Target, a bacterial P-II family nitrogen regulator: MYYLIIQLYKENFIDDMLLALTTAGIENGTVVDGVNMDNYLNQRVPLFTGLIPNVGEDSEYCKIISSIIDSKKKAENFLKVLKEADIDFEKDNIGRIVLLPAEILADGME

Starting binder, a nanobody (VHH): DVQLQASGGGSVQAGGSLRLSCVASQNISNALLLGWYRQVPGSQRERVALIRNSGIEYAGSVEGRFTISRDNAKNSIYLQMNNLKPEDSAVYYCRALLDRTYWGQGTQVTVSS

In silico complex, binder last:
Amino acid sequence: MYYLIIQLYKENFIDDMLLALTTAGIENGTVVDGVNMDNYLNQRVPLFTGLIPNVGEDSEYCKIISSIIDSKKKAENFLKVLKEADIDFEKDNIGRIVLLPAEILADGME
Amino acid sequence: DVQLQASGGGSVQAGGSLRLSCVASQNISNALLLGWYRQVPGSQRERVALIRNSGIEYAGSVEGRFTISRDNAKNSIYLQMNNLKPEDSAVYYCRALLDRTYWGQGTQVTVSS
Repeated sequence: MYYLIIQLYKENFIDDMLLALTTAGIENGTVVDGVNMDNYLNQRVPLFTGLIPNVGEDSEYCKIISSIIDSKKKAENFLKVLKEADIDFEKDNIGRIVLLPAEILADGME
Repeated sequence: DVQLQASGGGSVQAGGSLRLSCVASQNISNALLLGWYRQVPGSQRERVALIRNSGIEYAGSVEGRFTISRDNAKNSIYLQMNNLKPEDSAVYYCRALLDRTYWGQGTQVTVSS
């Protein structure tokens, strides 16, 4: 079992991610709304304004998508779907995708 | 499976306009990607314009001159091409990425100086 985590620094990609996940056979994920740390510092500590870059393409908000998957192949299929959709996380600074080994202790998602 | 029918190509003088259309045989509202690509003989097919839920993206050589759009009710994708240049001459292909990639048959655009 694996814990798939998608950190979307650019939250406007959320629908693209959800469609790509379902196309790869990944279901029952969760989406968490958040604020990018750099934007959070600028808002809460005004003295930091201008010290942290805030360019016009950077989003104030982010999303975290997480799902449990039963194989690395599903993660590989997901990455393949992103490539076919011309979505490049590194080139476009979209965020980060992480895969962690996991053990389910209780499962109420069936 | 999904069939894409491209049309609207033709011959035009430089500075002219054309509107390409692509009709899908099935619903494309949930497509991961809709787009237009072009190919000149002897070259690889290149991206012209894309629609994703995240937004619209254009090749730098066509930005400001071309406009991609969709009409989900008609299962259609459009490419409005304004201020055409001879280097825009190519076969234009529409694409829909659903469960897999589907391509239209292509429509020839020829721009004479």

The site on the target comprises the helical residues Asp15, Asp16, Leu19, Ala20, Thr23, Val81, Glu84, Ala85 and Asp92, and the loop residues Asn12, Phe13, Asp86 and Ile87. Numbering runs sequentially along each chain rather than by an antibody scheme.

All structures and binding effects here are model predictions, not experimental findings. Each candidate makes one change to the reference, the best design so far. The first reference is the starting nanobody, which the model cannot place on the target with confidence.

## Candidate 1: Asn53Pro

What happens when Asn53, in the binder's CDR2, becomes proline?

Result: The candidate is far superior by the score and becomes the reference. Where the asparagine has no reliable placement, Pro53 rests against the target's Asp15 and Asp16. Proline restricts the backbone, so it may hold CDR2 in a shape that fits this helix.

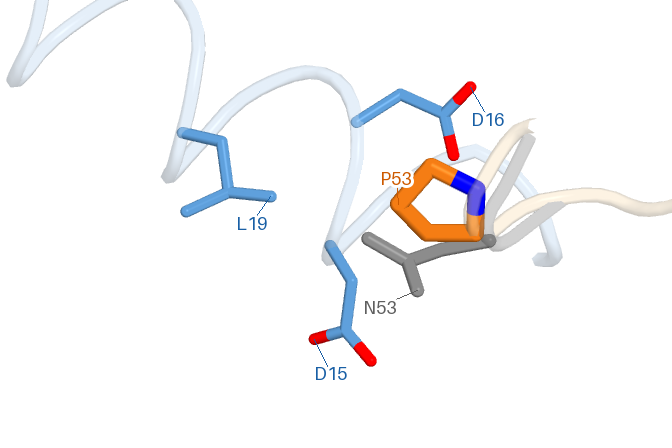
Asn53Pro beside the target's Asp15, Asp16 and Leu19, with the old side chain gray, the new one orange and target residues blue. In every panel, a dashed line is a polar contact in that particular model; the text follows the consensus of the predictions, so the two can differ.

## Candidate 2: Arg95Lys

Does it matter which positive residue sits at position 95 of CDR3?

Result: Lysine is superior by the score, and it joins Pro53 in the reference. Both residues hydrogen-bond to the backbone of the target's Glu84, so the difference seems to lie around them. The binder's Leu32 now reaches Leu19, Tyr37 hydrogen-bonds to Asp86, and Thr101 to Glu84. Asp86 loses a salt bridge with the binder's Arg47 but is also relieved of the nearby negative charge of the binder's Glu57. The slimmer lysine may let the surfaces settle together better.

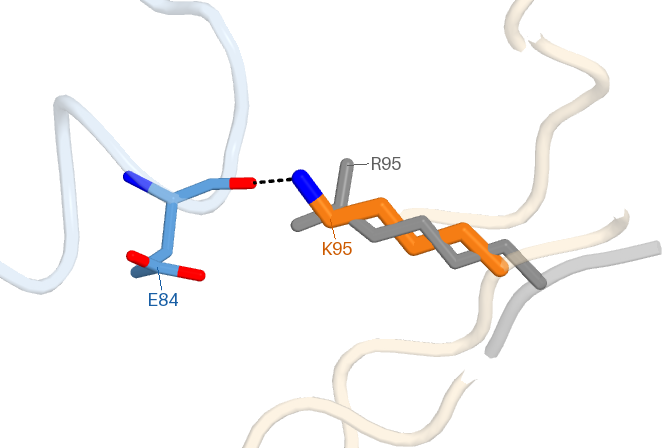
Arg95Lys with the target's Glu84.

## Candidate 3: Ser29Glu

What does a negative charge do at position 29 of CDR1?

Result: The score is essentially unchanged, and Ser29 stays. Neither side chain keeps up a contact with the target, which probably explains the indifference.

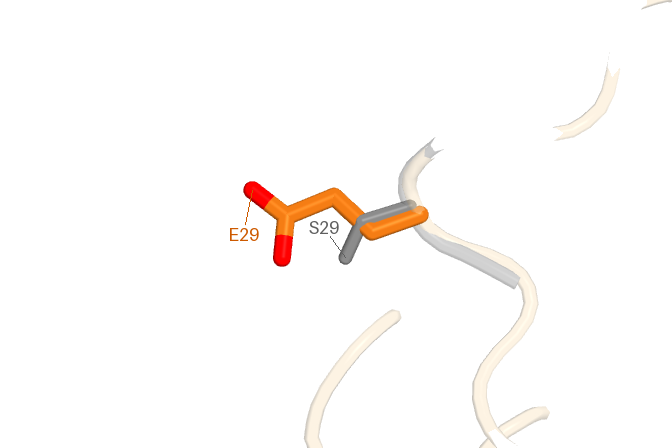
Ser29Glu, with no target residue near enough to draw.

## Candidate 4: Lys95Ser

How does a short, polar serine compare with Lys95 in CDR3?

Result: By the score, it is inferior. Serine loses the hydrogen bond to the backbone of the target's Glu84, presumably for lack of reach. The binder's Tyr37 lets go of Asp86, and the backbone of its Ser54 lets go of Asn12. Arg47 regains its salt bridge to Asp86, but Glu57 again sits near that like charge.

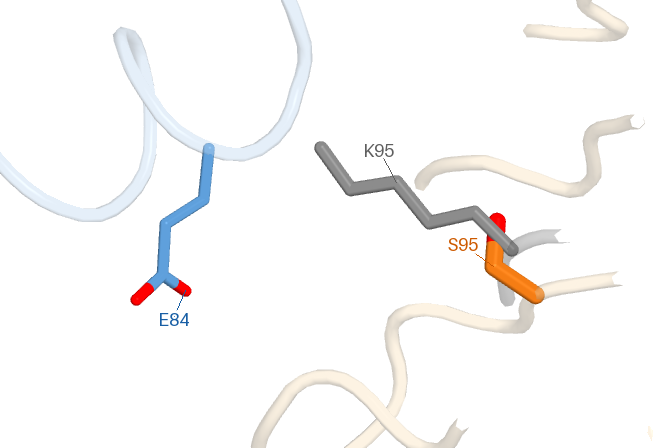
Lys95Ser with the target's Glu84.

## Candidate 5: Leu33Asn

What follows from putting a polar amide in place of Leu33 in CDR1?

Result: This change is far inferior by the score. Leucine lies against the target's Ala85; asparagine keeps that contact and adds a hydrogen bond to the Ala85 backbone. The contacts alone do not explain the drop. Possibly one bond cannot repay the cost of taking an amide out of water beside a nonpolar methyl group.

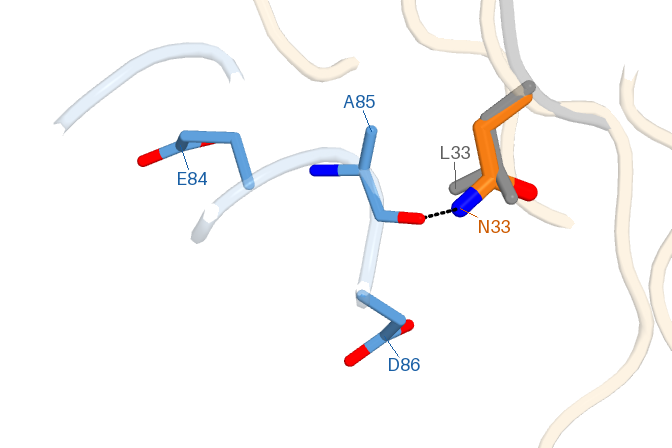
Leu33Asn with the target's Glu84, Ala85 and Asp86.

## Candidate 6: Leu50Trp

What does a large aromatic ring do in place of Leu50 in CDR2?

Result: Tryptophan is inferior by the score. Leucine sits against the target's Asp86, whereas the ring finds no lasting contact, and the binder's Arg47 touches Asp86 instead. The indole may be too bulky to take the leucine's place.

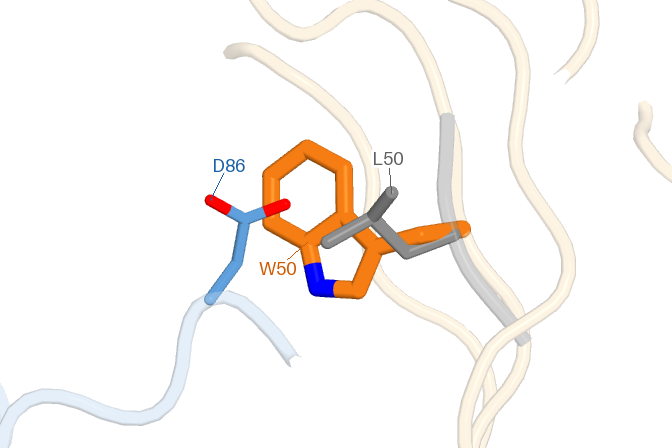
Leu50Trp with the target's Asp86.

## Candidate 7: Ser54Gln

How does the design respond when Ser54 in CDR2 becomes the longer, still polar glutamine?

Result: The candidate is far inferior by the score. Serine hydrogen-bonds through its backbone to the target's Asn12 and Asp16, gives its hydroxyl to Asp16, and touches Phe13. Glutamine lies against Asn12 and Phe13, but of those bonds it keeps only the backbone one to Asp16. Its amide probably extends too far to stand in for the hydroxyl.

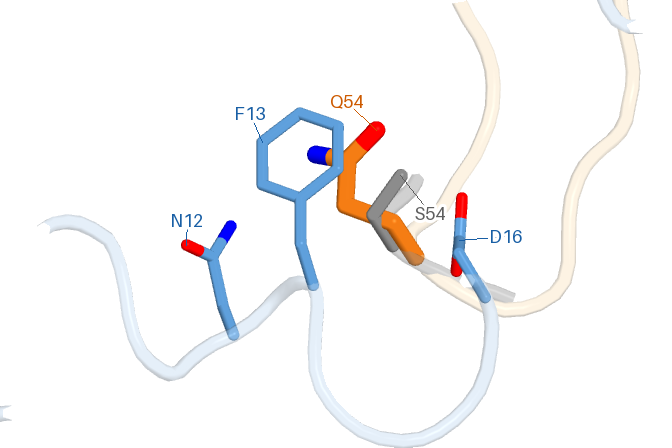
Ser54Gln with the target's Asn12, Phe13 and Asp16.

## Candidate 8: Leu32Met

Are leucine and methionine interchangeable at position 32 of CDR1?

Result: Methionine proves inferior by the score. Leu32 nestles among the target's Asp16, Leu19, Ala20 and Ala85. Met32 keeps Leu19 and Ala20 and reaches Val81, but leaves Asp16 and Ala85, and the salt bridge from the binder's Arg52 to Asp16 disappears. Leucine's branched shape seems to matter as well as its hydrophobicity.

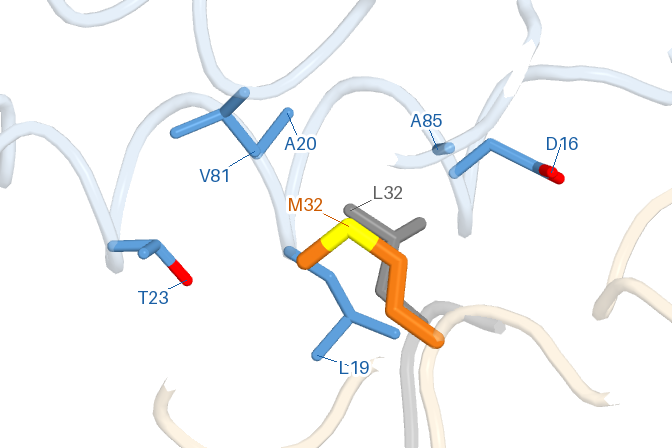
Leu32Met with the target's Asp16, Leu19, Ala20, Thr23, Val81 and Ala85.

## Candidate 9: Thr101Ser

What is the effect of removing the methyl group from Thr101 in CDR3?

Result: The two designs are about level by the score, so threonine remains. Either hydroxyl hydrogen-bonds to the target's Glu84, and the methyl appears to add little.

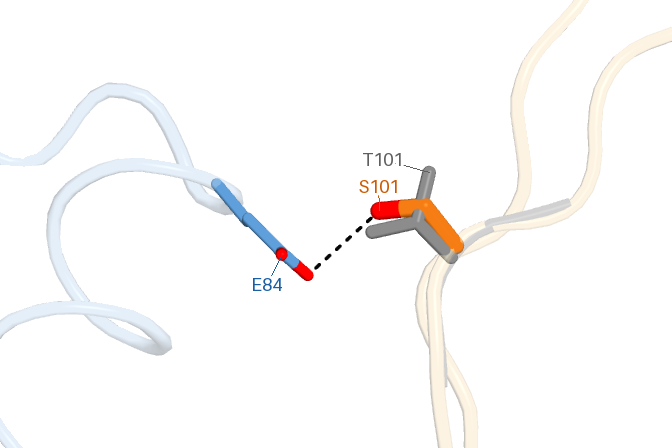
Thr101Ser with the target's Glu84.

## Candidate 10: Asp99Asn

Does neutralizing Asp99 in CDR3 make a difference against this acidic site?

Result: The score hardly moves, and the reference stands. Both side chains only graze the target's Thr23, so the charge probably lies too far from the acidic residues to count.

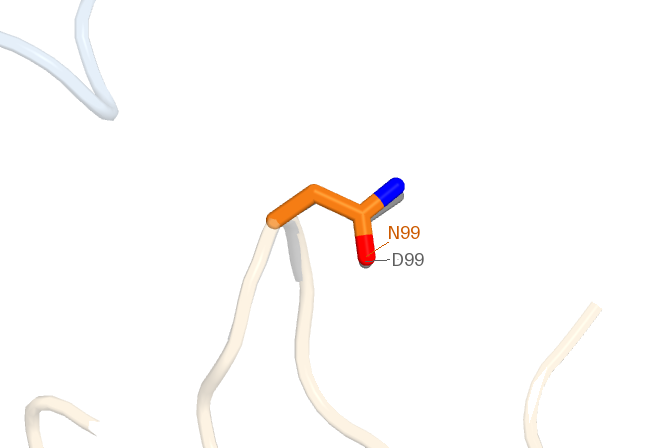
Asp99Asn, with no target residue close enough to show.

## Candidate 11: Leu97His

How does histidine fare in place of Leu97 in CDR3?

Result: It is comparable by the score and is not adopted. Leucine touches the target's Glu84 and Ala85, histidine only Glu84. The binder's Leu32 loses Leu19 and Thr101 loses its bond to Glu84, while Tyr37 gains packing against Asp86. These shifts may offset one another, or the lost contacts may be individually dispensable.

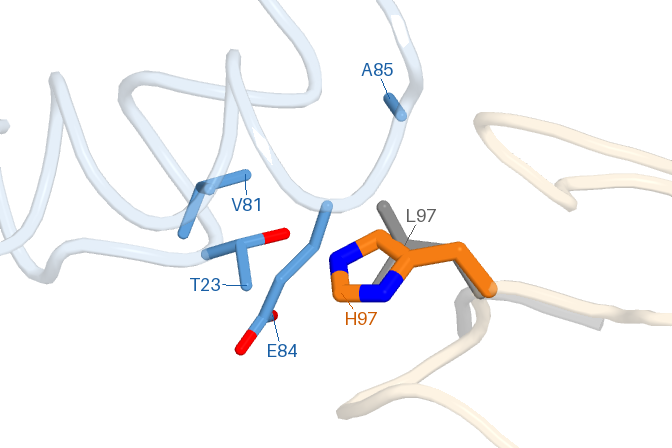
Leu97His with the target's Thr23, Val81, Glu84 and Ala85.

## Candidate 12: Ser54Ile

What does a branched hydrophobic residue do at position 54 of CDR2?

Result: Isoleucine is inferior to serine by the score. It leans on the target's Asn12, Phe13 and Asp16 and keeps the backbone bond to Asp16, while the binder's Arg47 gains a salt bridge with Asp86. Like glutamine, however, it loses the side-chain bond to Asp16 and the backbone bond to Asn12. That shared loss suggests that serine's small size and hydroxyl are worth more than added packing.

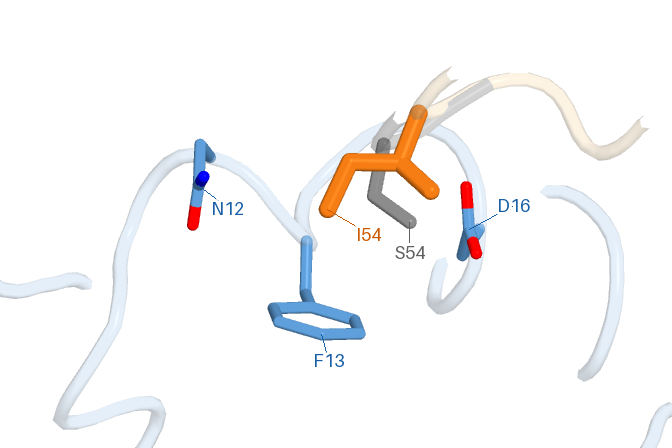
Ser54Ile with the target's Asn12, Phe13 and Asp16.

## Candidate 13: Leu32Ser

What happens when Leu32 in CDR1 becomes small and polar?

Result: By the score, the candidate is far inferior. Leucine's packing on the target's Asp16, Leu19, Ala20 and Ala85 gives way to faint contact with Leu19 and Thr23. The binder also loses the Arg52 salt bridge to Asp16 and the Ser54 backbone bond to Asn12. Methionine fills this patch imperfectly and serine hardly at all, which plausibly explains the larger drop.

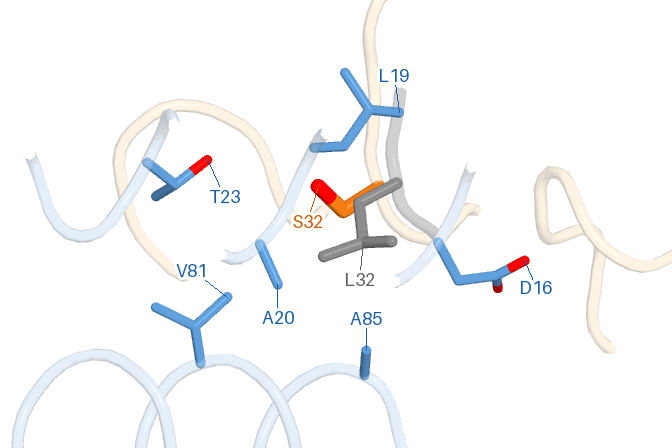
Leu32Ser with the target's Asp16, Leu19, Ala20, Thr23, Val81 and Ala85.

## Candidate 14: Thr101Phe

How does an aromatic ring compare with Thr101 in CDR3?

Result: Phenylalanine comes out inferior by the score. It rests on the target's Glu84 instead of hydrogen-bonding to it, although the binder's Lys95 gains a salt bridge there. Since serine is tolerated, the glutamate seems to prefer a small polar neighbor. Leu97His loses the same bond without penalty, so the ring's bulk may be part of the cost.

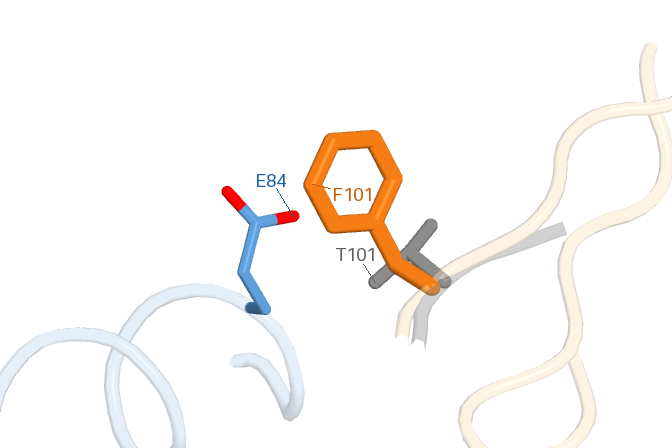
Thr101Phe with the target's Glu84.

## Candidate 15: Asn30Asp

What comes of giving Asn30 in CDR1 a negative charge?

Result: The score stays much the same, and asparagine is kept. Either residue just brushes the target's Leu19, so this position appears peripheral.

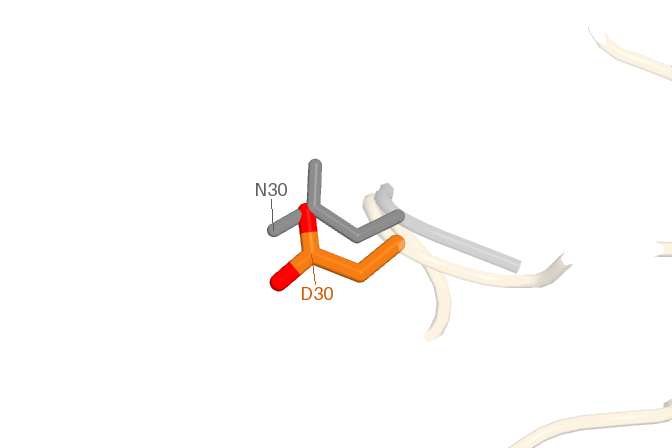
Asn30Asp, with no target residue within drawing range.

## Candidate 16: Lys95Tyr

Can tyrosine, long and able to donate a hydrogen bond, stand in for Lys95 in CDR3?

Result: It is far inferior by the score. Tyrosine keeps the bond to the backbone of the target's Glu84, but three other binder contacts go: Leu32 with Leu19, Tyr37 with Asp86, and Ser54 with Asn12. Arg47 and Glu57 return to Asp86, as with arginine and serine. The backbone bond alone is evidently insufficient, and a rigid, uncharged ring may disturb the surrounding fit.

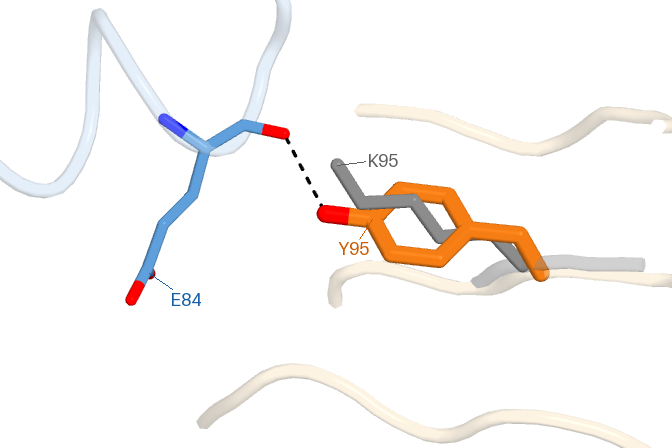
Lys95Tyr with the target's Glu84.

## Candidate 17: Leu50Lys

What does a positive charge do at position 50 of CDR2, beside the target's Asp86?

Result: Lysine is inferior by the score. It touches Asp86 as leucine does but forms no salt bridge, and the binder's Ser54 loses its backbone bond to Asn12. Taken with tryptophan, this suggests that the position suits a medium-sized nonpolar side chain.

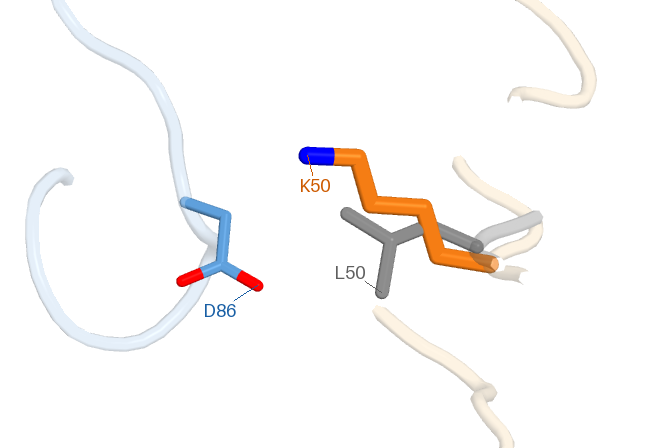
Leu50Lys with the target's Asp86.

## Candidate 18: Pro53Arg

How does arginine compare with Pro53 in CDR2, facing two target aspartates?

Result: The change is inferior by the score. Proline rests on Asp15 and Asp16; arginine lies against Asp15 and Leu19 and makes a backbone hydrogen bond to Asp16, but no salt bridge. Asp16 also loses its contact with the binder's Leu32 and its salt bridge with Arg52. As the comparison with asparagine suggests, loop shape may matter most here.

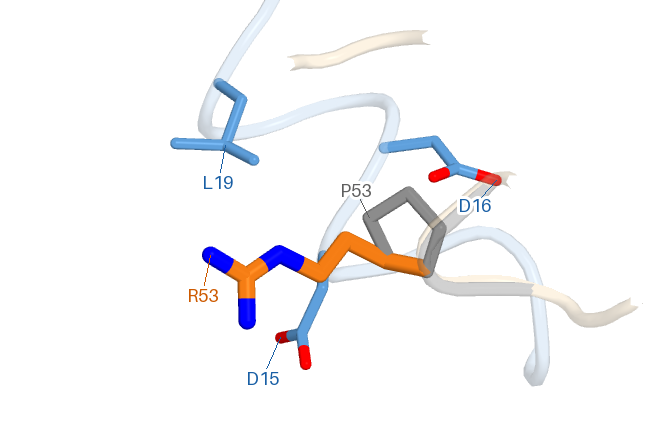
Pro53Arg with the target's Asp15, Asp16 and Leu19.

## The final design

The best design is candidate 2, carrying Asn53Pro and Arg95Lys. It is far superior to the start by the score, and its predicted interface is moderately confident.

Final sequence: DVQLQASGGGSVQAGGSLRLSCVASQNISNALLLGWYRQVPGSQRERVALIRPSGIEYAGSVEGRFTISRDNAKNSIYLQMNNLKPEDSAVYYCKALLDRTYWGQGTQVTVSS

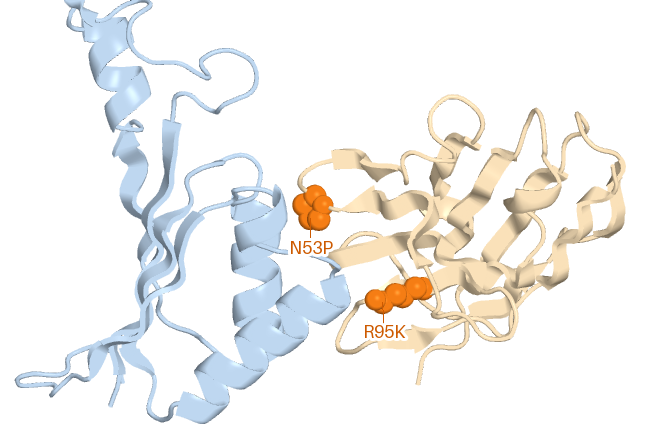
The whole final complex, with the target pale blue, the binder pale orange and the side chains that differ from the start as orange spheres.

## What the target wants

Around the target's Asn12, Phe13, Asp15 and Asp16, the predictions favor a CDR2 with rigid proline at 53 and small, hydrogen-bonding serine at 54. The binder's Arg52, itself never varied, forms a salt bridge with Asp16, hydrogen-bonds to the backbone of Ala85 and Asp86, and touches Ile87.

On the target's nonpolar Leu19, Ala20 and Ala85, they favor leucines at binder positions 32 and 33, with a third at 50 against Asp86. Near Glu84 they favor lysine at 95, which goes with a Tyr37 bond to Asp86, and a small hydroxyl residue at 101. Binder positions 29, 30, 97 and 99 tolerate the one change tried at each. The binder's Glu57 remains near the like charge of Asp92, at an untested cost.

The predictions argue against polar residues at 32 and 33, even methionine at 32, larger side chains at 50 and 54, and aromatic rings at 95 and 101. Although the site is acidic, added positive charge at 50 or 53 is also disfavored. A new hydrogen bond or salt bridge does not ensure better predicted binding, which seems to depend more on each side chain fitting without displacing its neighbors.